Today's target is very short patch repair endonuclease, and the binder is a 91-residue designed miniprotein.

Target: MVDVFSKEKRSWIMSRIRSKNSKLEVSFRKILWREGFRYRVHYKKLPGKPDIVFTKQKVAVFIDSHFWHGYNWEKKKKKLKSEYWQWKIPYNMERDKRVNKELKKMGWKVLRFWEHEIKKNPYSCIDKIRKALL

Starting binder: MFSLEELIFAFEELLDEIRKAEKFDRDKVDLLGNIADYLYEDHGDRVPSVLKIAFQVLFKAEIIEDDDELKEIMIEKLEEIISKLKEIAAQ

In silico complex, binder last:
Amino acid sequence: MVDVFSKEKRSWIMSRIRSKNSKLEVSFRKILWREGFRYRVHYKKLPGKPDIVFTKQKVAVFIDSHFWHGYNWEKKKKKLKSEYWQWKIPYNMERDKRVNKELKKMGWKVLRFWEHEIKKNPYSCIDKIRKALL
Amino acid sequence: MFSLEELIFAFEELLDEIRKAEKFDRDKVDLLGNIADYLYEDHGDRVPSVLKIAFQVLFKAEIIEDDDELKEIMIEKLEEIISKLKEIAAQ
């Protein structure tokens, strides 16, 4: 509990936390904008609060973090000993499926990208968005 | 990578922001999610009980429409998270 953090360090910690996934999303959105895409962000009027929304074409895009959305869950569930996560992660994955079904019922196309997919090759993700907008 | 102490500071800062704000802003739920993600990534197997609490709050935030109710739940649970993490860090 020693006061080991300078004001600059404290500010840096919170800046990094506030920007978690924000830098990836912003970078991805900048590429989309540069490539001629026009969208809404953080559109709260839709189920699941999609990260990027194309309202005219009714395309909803989610950027999924690995933990919350169960990336490699079958492999990870063998290592994760907590009974709570053994219940919670599958529940979140089922909720994602229900959100996708609800959006599709409302006439929306739903795209989900893992964070690592965007990081590794954002243009591949953009190509999928472009196809969905046709 | 964040140390456990840096993440405790982050939870404390989030709690302070919630207490001092005149109106509860649901962007605080997103901030909780970010801190919980770092806690999982950097210290996951060490703090399973704490992560359970954080994720329960994030789940409740999806279904609770009353901001005053959610604010009170977040304050209560952040106090619990901070207390438990401090106990773990002292070991």

Nothing here was measured: the structures are computed, and each effect I report rests on how a structure prediction model scored the interface.

### Asp45Ser

Asp45 sat on the binder's helix 3 and made no steady contact with the target. The mutation swapped its negative charge for a small, neutral hydroxyl group. It was predicted to have no effect on binding, so the template stayed as it was. Ser45 found no steady contact either, which probably explains the result: there was little here to lose.

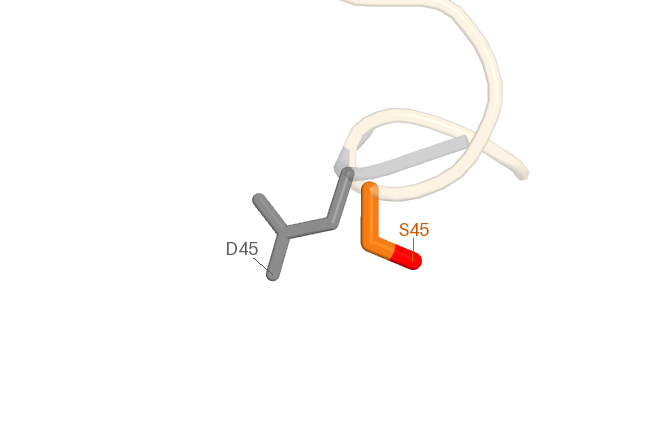
Close-up of Asp45Ser, with the old side chain gray and the new one orange; the old binder is laid onto the new pose, and no target residue is close enough to be drawn. Throughout, dashed lines are the polar contacts of just the one model drawn; the text counts only contacts that most of the models share.

### Ala10Asn + Glu17Asp

Both residues were on the binder's helix 1. Ala10 just brushed the target's Met14 and Ile17, while Glu17 formed a salt bridge with the target's Arg18. With the pair in place, the template was predicted to remain the better binder, and it was kept. The model didn't settle on a trustworthy pose, so there were no new contacts to read. Asn10 put a polar group near apolar residues, and Asp17 was a shorter acid. Either could have hurt, and this variant can't separate them.

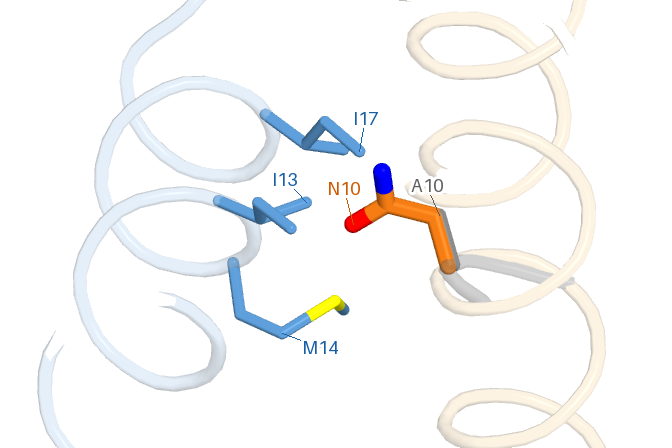
Close-up of Ala10Asn, the variant laid onto the earlier design's pose, with the target's Met14, Ile17 and Ile13.

### Glu13Gln

Glu13, also on helix 1, lay against the target's Met14. The mutation removed its charge and kept its size almost unchanged. Set against the template, the prediction was a match, and the template was retained. Gln13 still rested on Met14. The likely reason is that this contact never relied on charge.

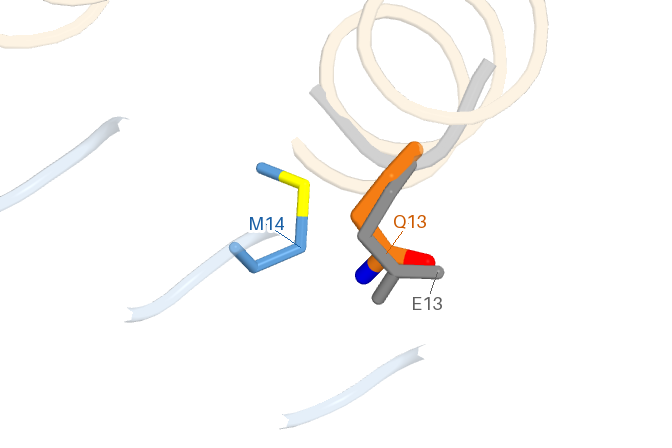
Close-up of Glu13Gln, with the target's Met14.

### Phe9Leu

Phe9 was another helix 1 residue, in contact with Phe5, Arg10, Ile13 and Met14 of the target. Once leucine was introduced, the binder was predicted to become neither tighter nor weaker, so phenylalanine stayed. The smaller Leu9 only grazed Ile13, but the binder's Glu13 now formed a salt bridge with the target's Arg10. That new charge pairing may have made up for the lost aromatic contact.

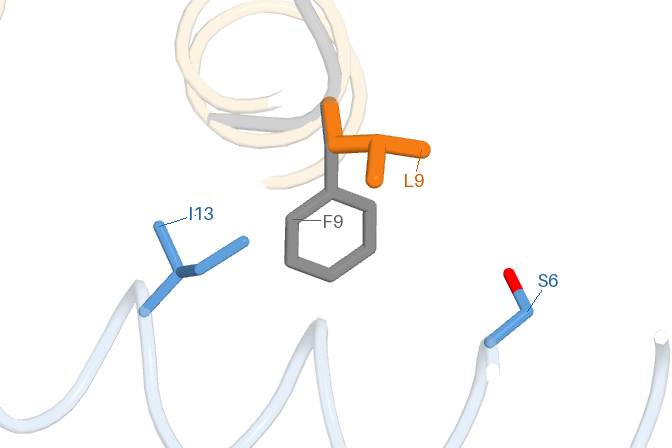
Close-up of Phe9Leu, the old binder laid onto the new pose, with the target's Ser6 and Ile13.

### Tyr40Phe

Tyr40, on helix 2, touched the target's Phe67. The mutation removed only the hydroxyl. The model expected unaltered binding, and the template was not replaced. Phe40 kept Phe67 and added Trp68, and elsewhere the binder's Asp30 gained a salt bridge with the target's Lys49. The ring seems to have done the work at this spot, with the hydroxyl adding little.

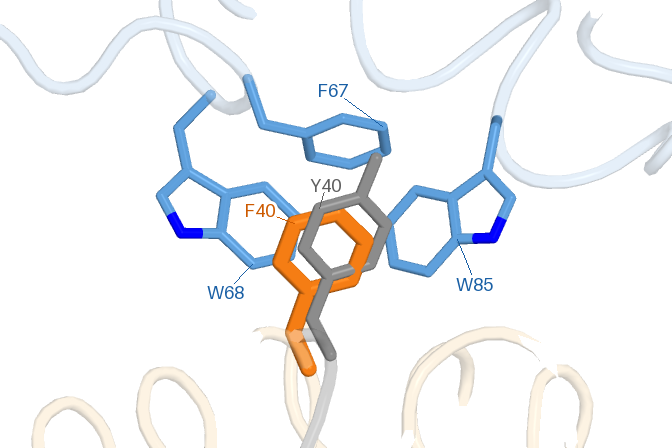
Close-up of Tyr40Phe, with the target's Phe67, Trp68 and Trp85.

### Phe2Tyr + Tyr38Asp

Phe2, in the loop before helix 1, was nestled among the target's Trp12, Ile13, Arg16 and Ile17. Tyr38, on helix 2, covered Ile17 and Lys20. Introducing the two mutations was predicted to decrease the binder's affinity for the target, so neither was carried forward. No reliable pose came back. Asp38 gave up a large aromatic side chain beside Ile17, which is a plausible cause, but Tyr2 changed at the same time and the blame can't be assigned from this variant.

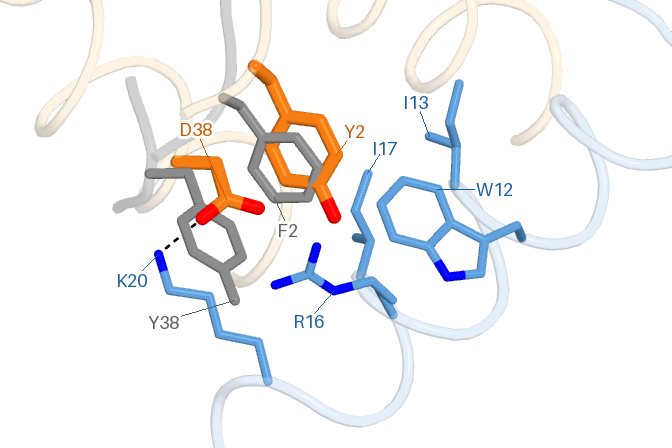
Close-up of Phe2Tyr and Tyr38Asp, with the target's Trp12, Ile13, Arg16, Ile17 and Lys20.

### Leu31Lys + Tyr40Val

Leu31, on helix 2, rested on the target's Ile17 and Arg18, and Tyr40 again touched Phe67. Together the mutations appeared, by prediction, to impair binding, and the template stood. The model had no dependable pose to offer. Lys31 would have brought a positive charge towards Arg18, so repulsion is a fair suspicion. The loss of the ring at position 40 came along with it, though, and its share is unknown.

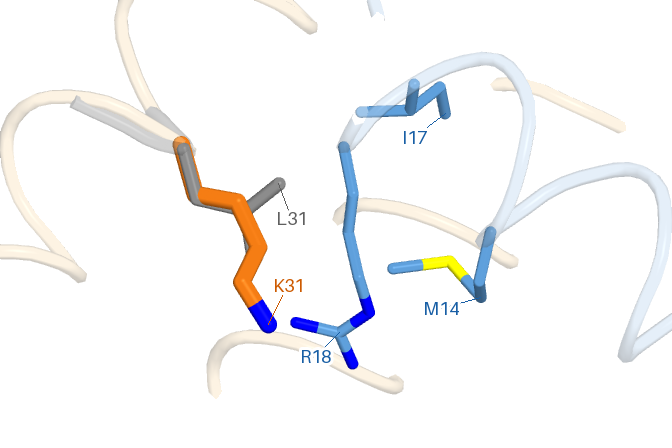
Close-up of Leu31Lys, the variant laid onto the earlier design's pose, with the target's Met14, Ile17 and Arg18.

### Tyr40Leu

Here position 40 changed on its own, from the tyrosine touching Phe67 to a smaller, non-aromatic leucine. The prediction was that the template would be matched as a binder, and it stayed in place. Leu40 made no steady contact with the target. In this template, then, the contact with Phe67 was probably worth little by itself.

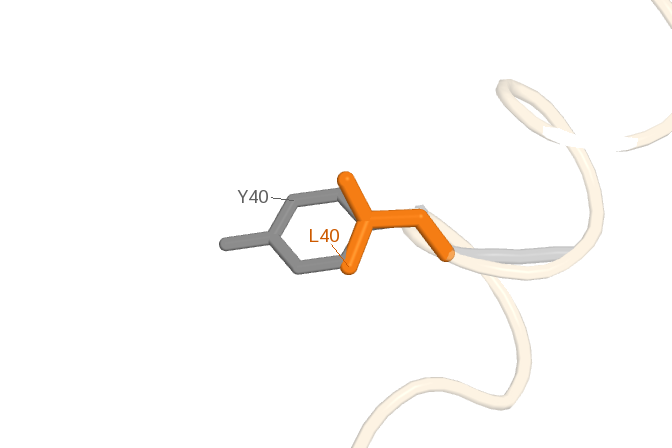
Close-up of Tyr40Leu, the old binder laid onto the new pose; no target residue is close enough to be drawn.

### Phe55Tyr

Phe55, on helix 3, faced an aromatic patch of the target: Phe67, Trp68 and Trp85. Against the template, the variant was predicted to be level, and phenylalanine was kept. Tyr55 lost steady contact with the target, while the side chain of the binder's Asn34 gained a hydrogen bond to the backbone of the target's Lys20. That bond may have offset the loss.

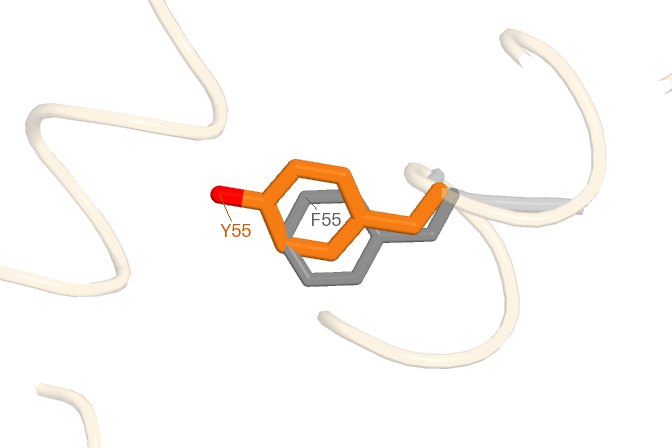
Close-up of Phe55Tyr, the old binder laid onto the new pose; no target residue is close enough to be drawn.

### Lys86Phe

Lys86, on helix 4, leaned on Met1 at the very start of the target chain. With phenylalanine introduced, the binder was predicted to be neither tighter nor weaker, and Lys86 was retained. Phe86 touched the same Met1. One contact was exchanged for a similar one, which fits the flat result.

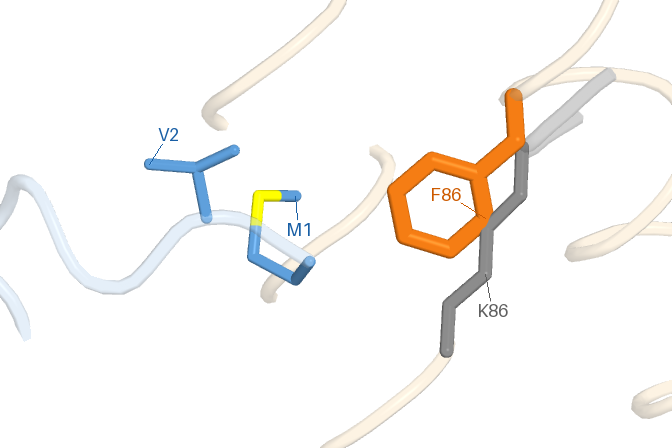
Close-up of Lys86Phe, with the target's Met1 and Val2.

### Phe59Met

Phe59, on helix 3, touched the target's Tyr91. Given methionine here, the model expected improved binding, so Phe59Met became part of the template. Met59 held on to Tyr91 and also reached Trp68. A flexible, apolar side chain probably suited the space between those two aromatic residues.

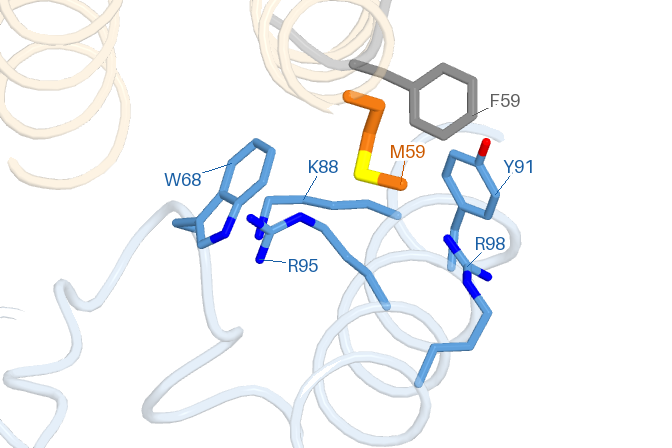
Close-up of Phe59Met, with the target's Trp68, Tyr91, Lys88, Arg95 and Arg98.

### Asp37Glu

In the new template, Asp37 on helix 2 lay against the target's Lys20, with the like-charged Glu115 nearby. The mutation kept the acid and lengthened it by one carbon. It was predicted to leave affinity for the target unchanged, and Asp37 stayed for now. Glu37 touched Lys20 and Trp68 and hydrogen-bonded to Asn21 and Trp68. The contacts looked richer, and they don't explain why the prediction failed to move.

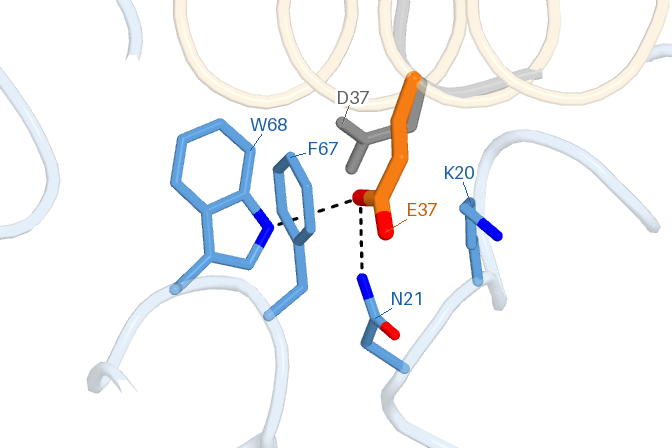
Close-up of Asp37Glu, the old binder laid onto the new pose, with the target's Lys20, Asn21, Phe67 and Trp68.

### Ile35Thr

Ile35, on helix 2, sat against the target's Ile17. Threonine is similar in shape but carries a hydroxyl. The mutation appeared to have no effect on predicted binding, and the template went on unchanged. Thr35 still touched Ile17, perhaps because it kept a methyl group to offer.

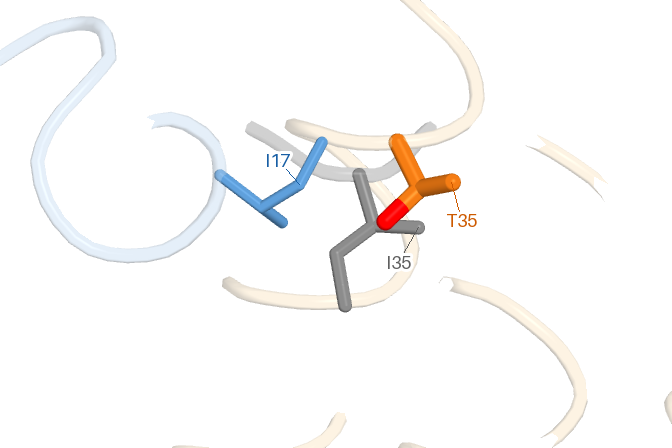
Close-up of Ile35Thr, with the target's Ile17.

### Ala36Met + Leu58Trp

Ala36, on helix 2, touched the target's Phe67, and Leu58, on helix 3, touched Trp68. With both enlarged, the variant was predicted to match the template, which was kept. Met36 had no steady contact, while Trp58 stayed on Trp68. Extra bulk evidently brought no extra contact, which may be why nothing was gained.

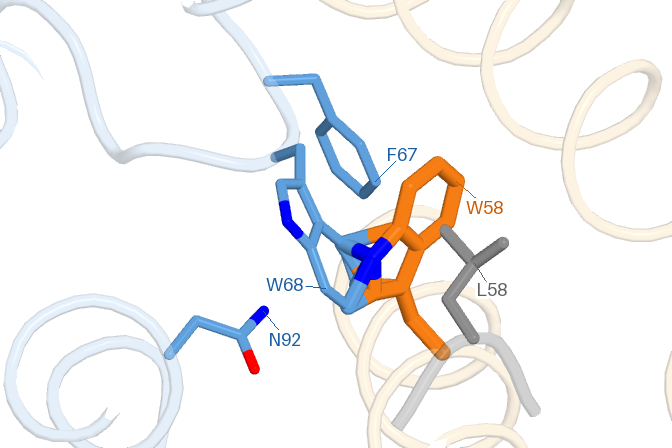
Close-up of Leu58Trp, with the target's Trp68, Phe67 and Asn92.

### Tyr38Leu

Tyr38 came up again, this time alone, still covering the target's Ile17 and Lys20. Against the template, the leucine variant was predicted to underperform, so tyrosine remained. No pose was firm enough to interpret. Leucine is apolar but smaller and has no ring, so the position probably needs tyrosine's size or aromatic character, and not just any greasy side chain.

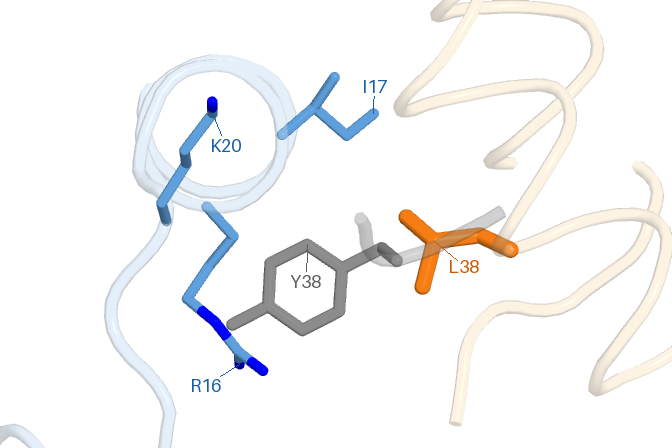
Close-up of Tyr38Leu, with the target's Arg16, Ile17 and Lys20.

### Asp37Glu + Phe55Gly

Asp37 still lay by the target's Lys20. Phe55 now touched Trp68, Trp87 and Asn92, and glycine would remove its side chain entirely. Once both mutations were introduced, the binder was predicted to become tighter, and both joined the template. Glu37 touched Lys20 and Phe67 and hydrogen-bonded to Asn21 and Trp68, while Gly55 only skimmed Tyr84 and Trp85. Nearby, Tyr40 reached Leu80, Leu51's backbone hydrogen-bonded to Trp85, and Glu62 formed a salt bridge with Lys88. Asp37Glu alone had been flat on this same template, so the gain seems to have needed Phe55Gly, perhaps because losing the bulky ring made room for its neighbours. Glycine alone was not tried.

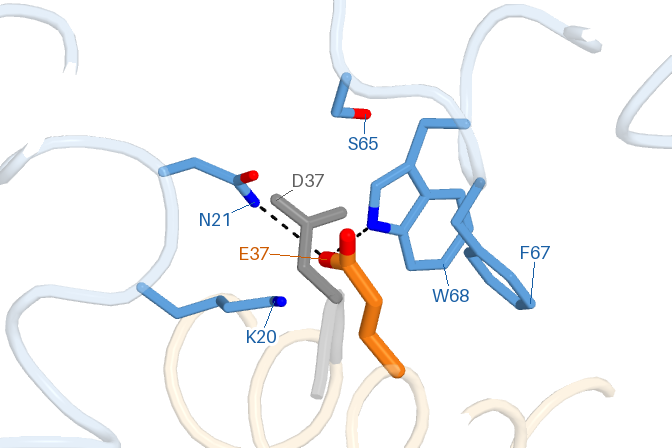
Close-up of Asp37Glu, with the target's Lys20, Asn21, Ser65, Phe67 and Trp68.

### Ile35Leu

Ile35 was still against the target's Ile17. Leucine has the same atoms, branched one carbon further out. With this mutation, the template was predicted to be outperformed by a wide margin, and Leu35 was carried forward. Leu35 touched the same Ile17. Ala36 gained Trp85, Tyr40 gained Lys79 and Leu58 gained Tyr84, though Glu6, Asn34 and Gln56 each lost a contact. The changed side-chain shape may have let helix 2 settle better, but the contacts alone don't account for so large an effect.

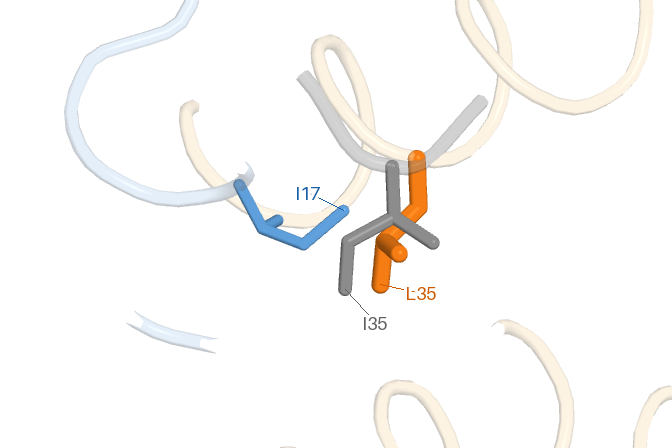
Close-up of Ile35Leu, with the target's Ile17.

### Leu58Trp + Glu62Phe

In this template Leu58 touched the target's Tyr84 and Trp85, and Glu62 touched Trp87 and formed its salt bridge with Lys88. Against the template, the double variant was predicted to fall far short, so both residues were kept. The binder shifted on the target. Trp58 moved to Trp87, Lys88 and Tyr91, and Phe62 to Tyr91 and Glu94. Ala36 lost Trp85, and Tyr40 lost Lys76 and Lys79. Losing the acid that paired with Lys88 is a likely contributor, but the two mutations weren't separated.

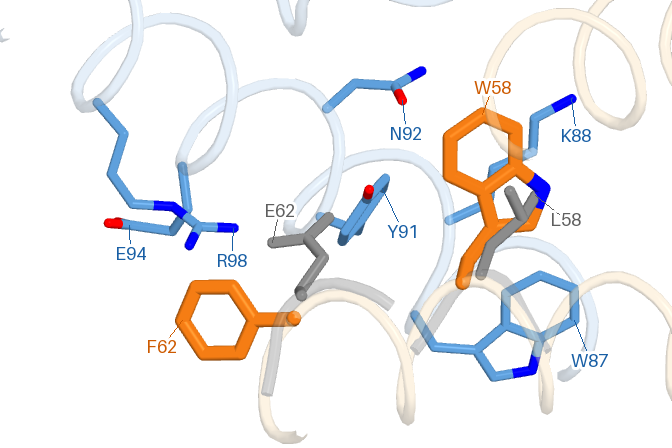
Close-up of Leu58Trp and Glu62Phe, the old binder laid onto the new pose, with the target's Trp87, Lys88, Tyr91, Asn92, Glu94 and Arg98.

### Lys52Ile

Lys52, on helix 3, rested against the target's Ser82. Isoleucine took away its charge and length. The binder was predicted to become weaker, and Lys52 stayed. Ile52 touched the same Ser82, so the contacts don't explain the drop. An apolar side chain may simply be a poor partner for a polar serine.

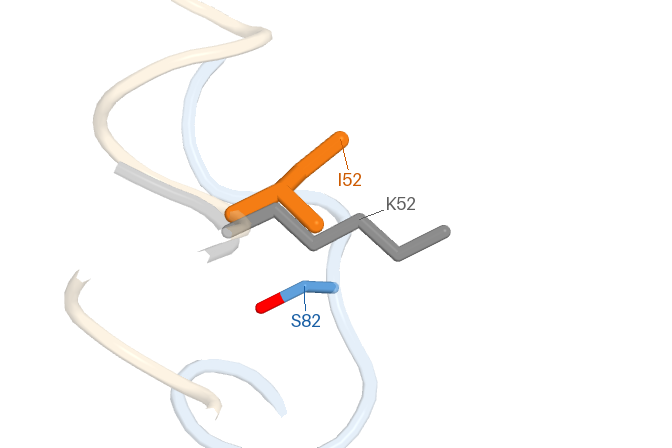
Close-up of Lys52Ile, with the target's Ser82.

### The best design

The best design overall was the template carrying Phe59Met, Asp37Glu, Phe55Gly and Ile35Leu, predicted to bind far better than the starting binder.

Final binder: MFSLEELIFAFEELLDEIRKAEKFDRDKVDLLGNLAEYLYEDHGDRVPSVLKIAGQVLMKAEIIEDDDELKEIMIEKLEEIISKLKEIAAQ

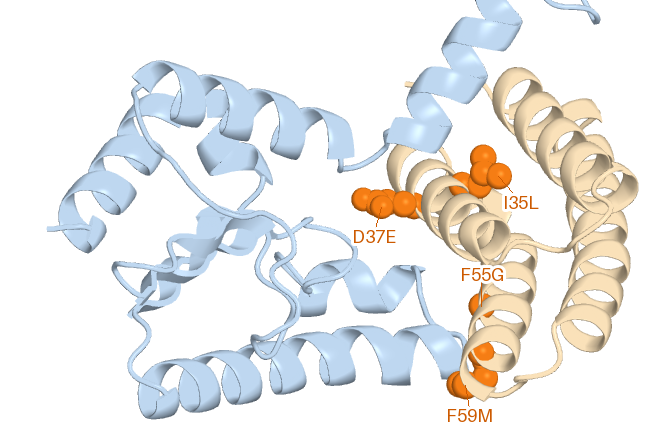
The whole final complex, target pale blue and binder pale orange, with the side chains that differ from the start as orange spheres.

### What this target wants from a binder

The predictions favor a binder that pairs apolar and aromatic side chains with acids. On the first helix and the loop before it, Phe2 and Phe9 cover the target's Phe5, Trp12, Ile13 and Met14, though Phe9 tolerated leucine. On helix 2, Leu31, Leu35 and Tyr38 gather around Ile17. Leucine at 35 was strongly favored over isoleucine, and Tyr38 looked hard to replace: leucine alone was predicted to weaken binding.

The target's site is rich in positive charge, and acids answer it: Glu6 to Lys9, Glu17 to Arg18, Glu37 and Glu41 to Lys20, Asp45 to Lys79, Glu62 to Lys88. Asp45 had no partner when serine was tried there, so that flat result may not hold for the final design.

On helix 3, the predictions favored slim over bulky near the target's tryptophans: methionine at 59, leucine at 58 and, together with Glu37, glycine at 55. Position 40 accepted phenylalanine or leucine early on, before Tyr40 had gained its later contacts.

As for what to avoid, the predictions speak against isoleucine at 52 and against shrinking Tyr38. With less certainty, because mutations came in pairs, they also warn against lysine at 31 beside Arg18, against changing Ala10 and Glu17 together, and against trading Glu62 for an aromatic residue.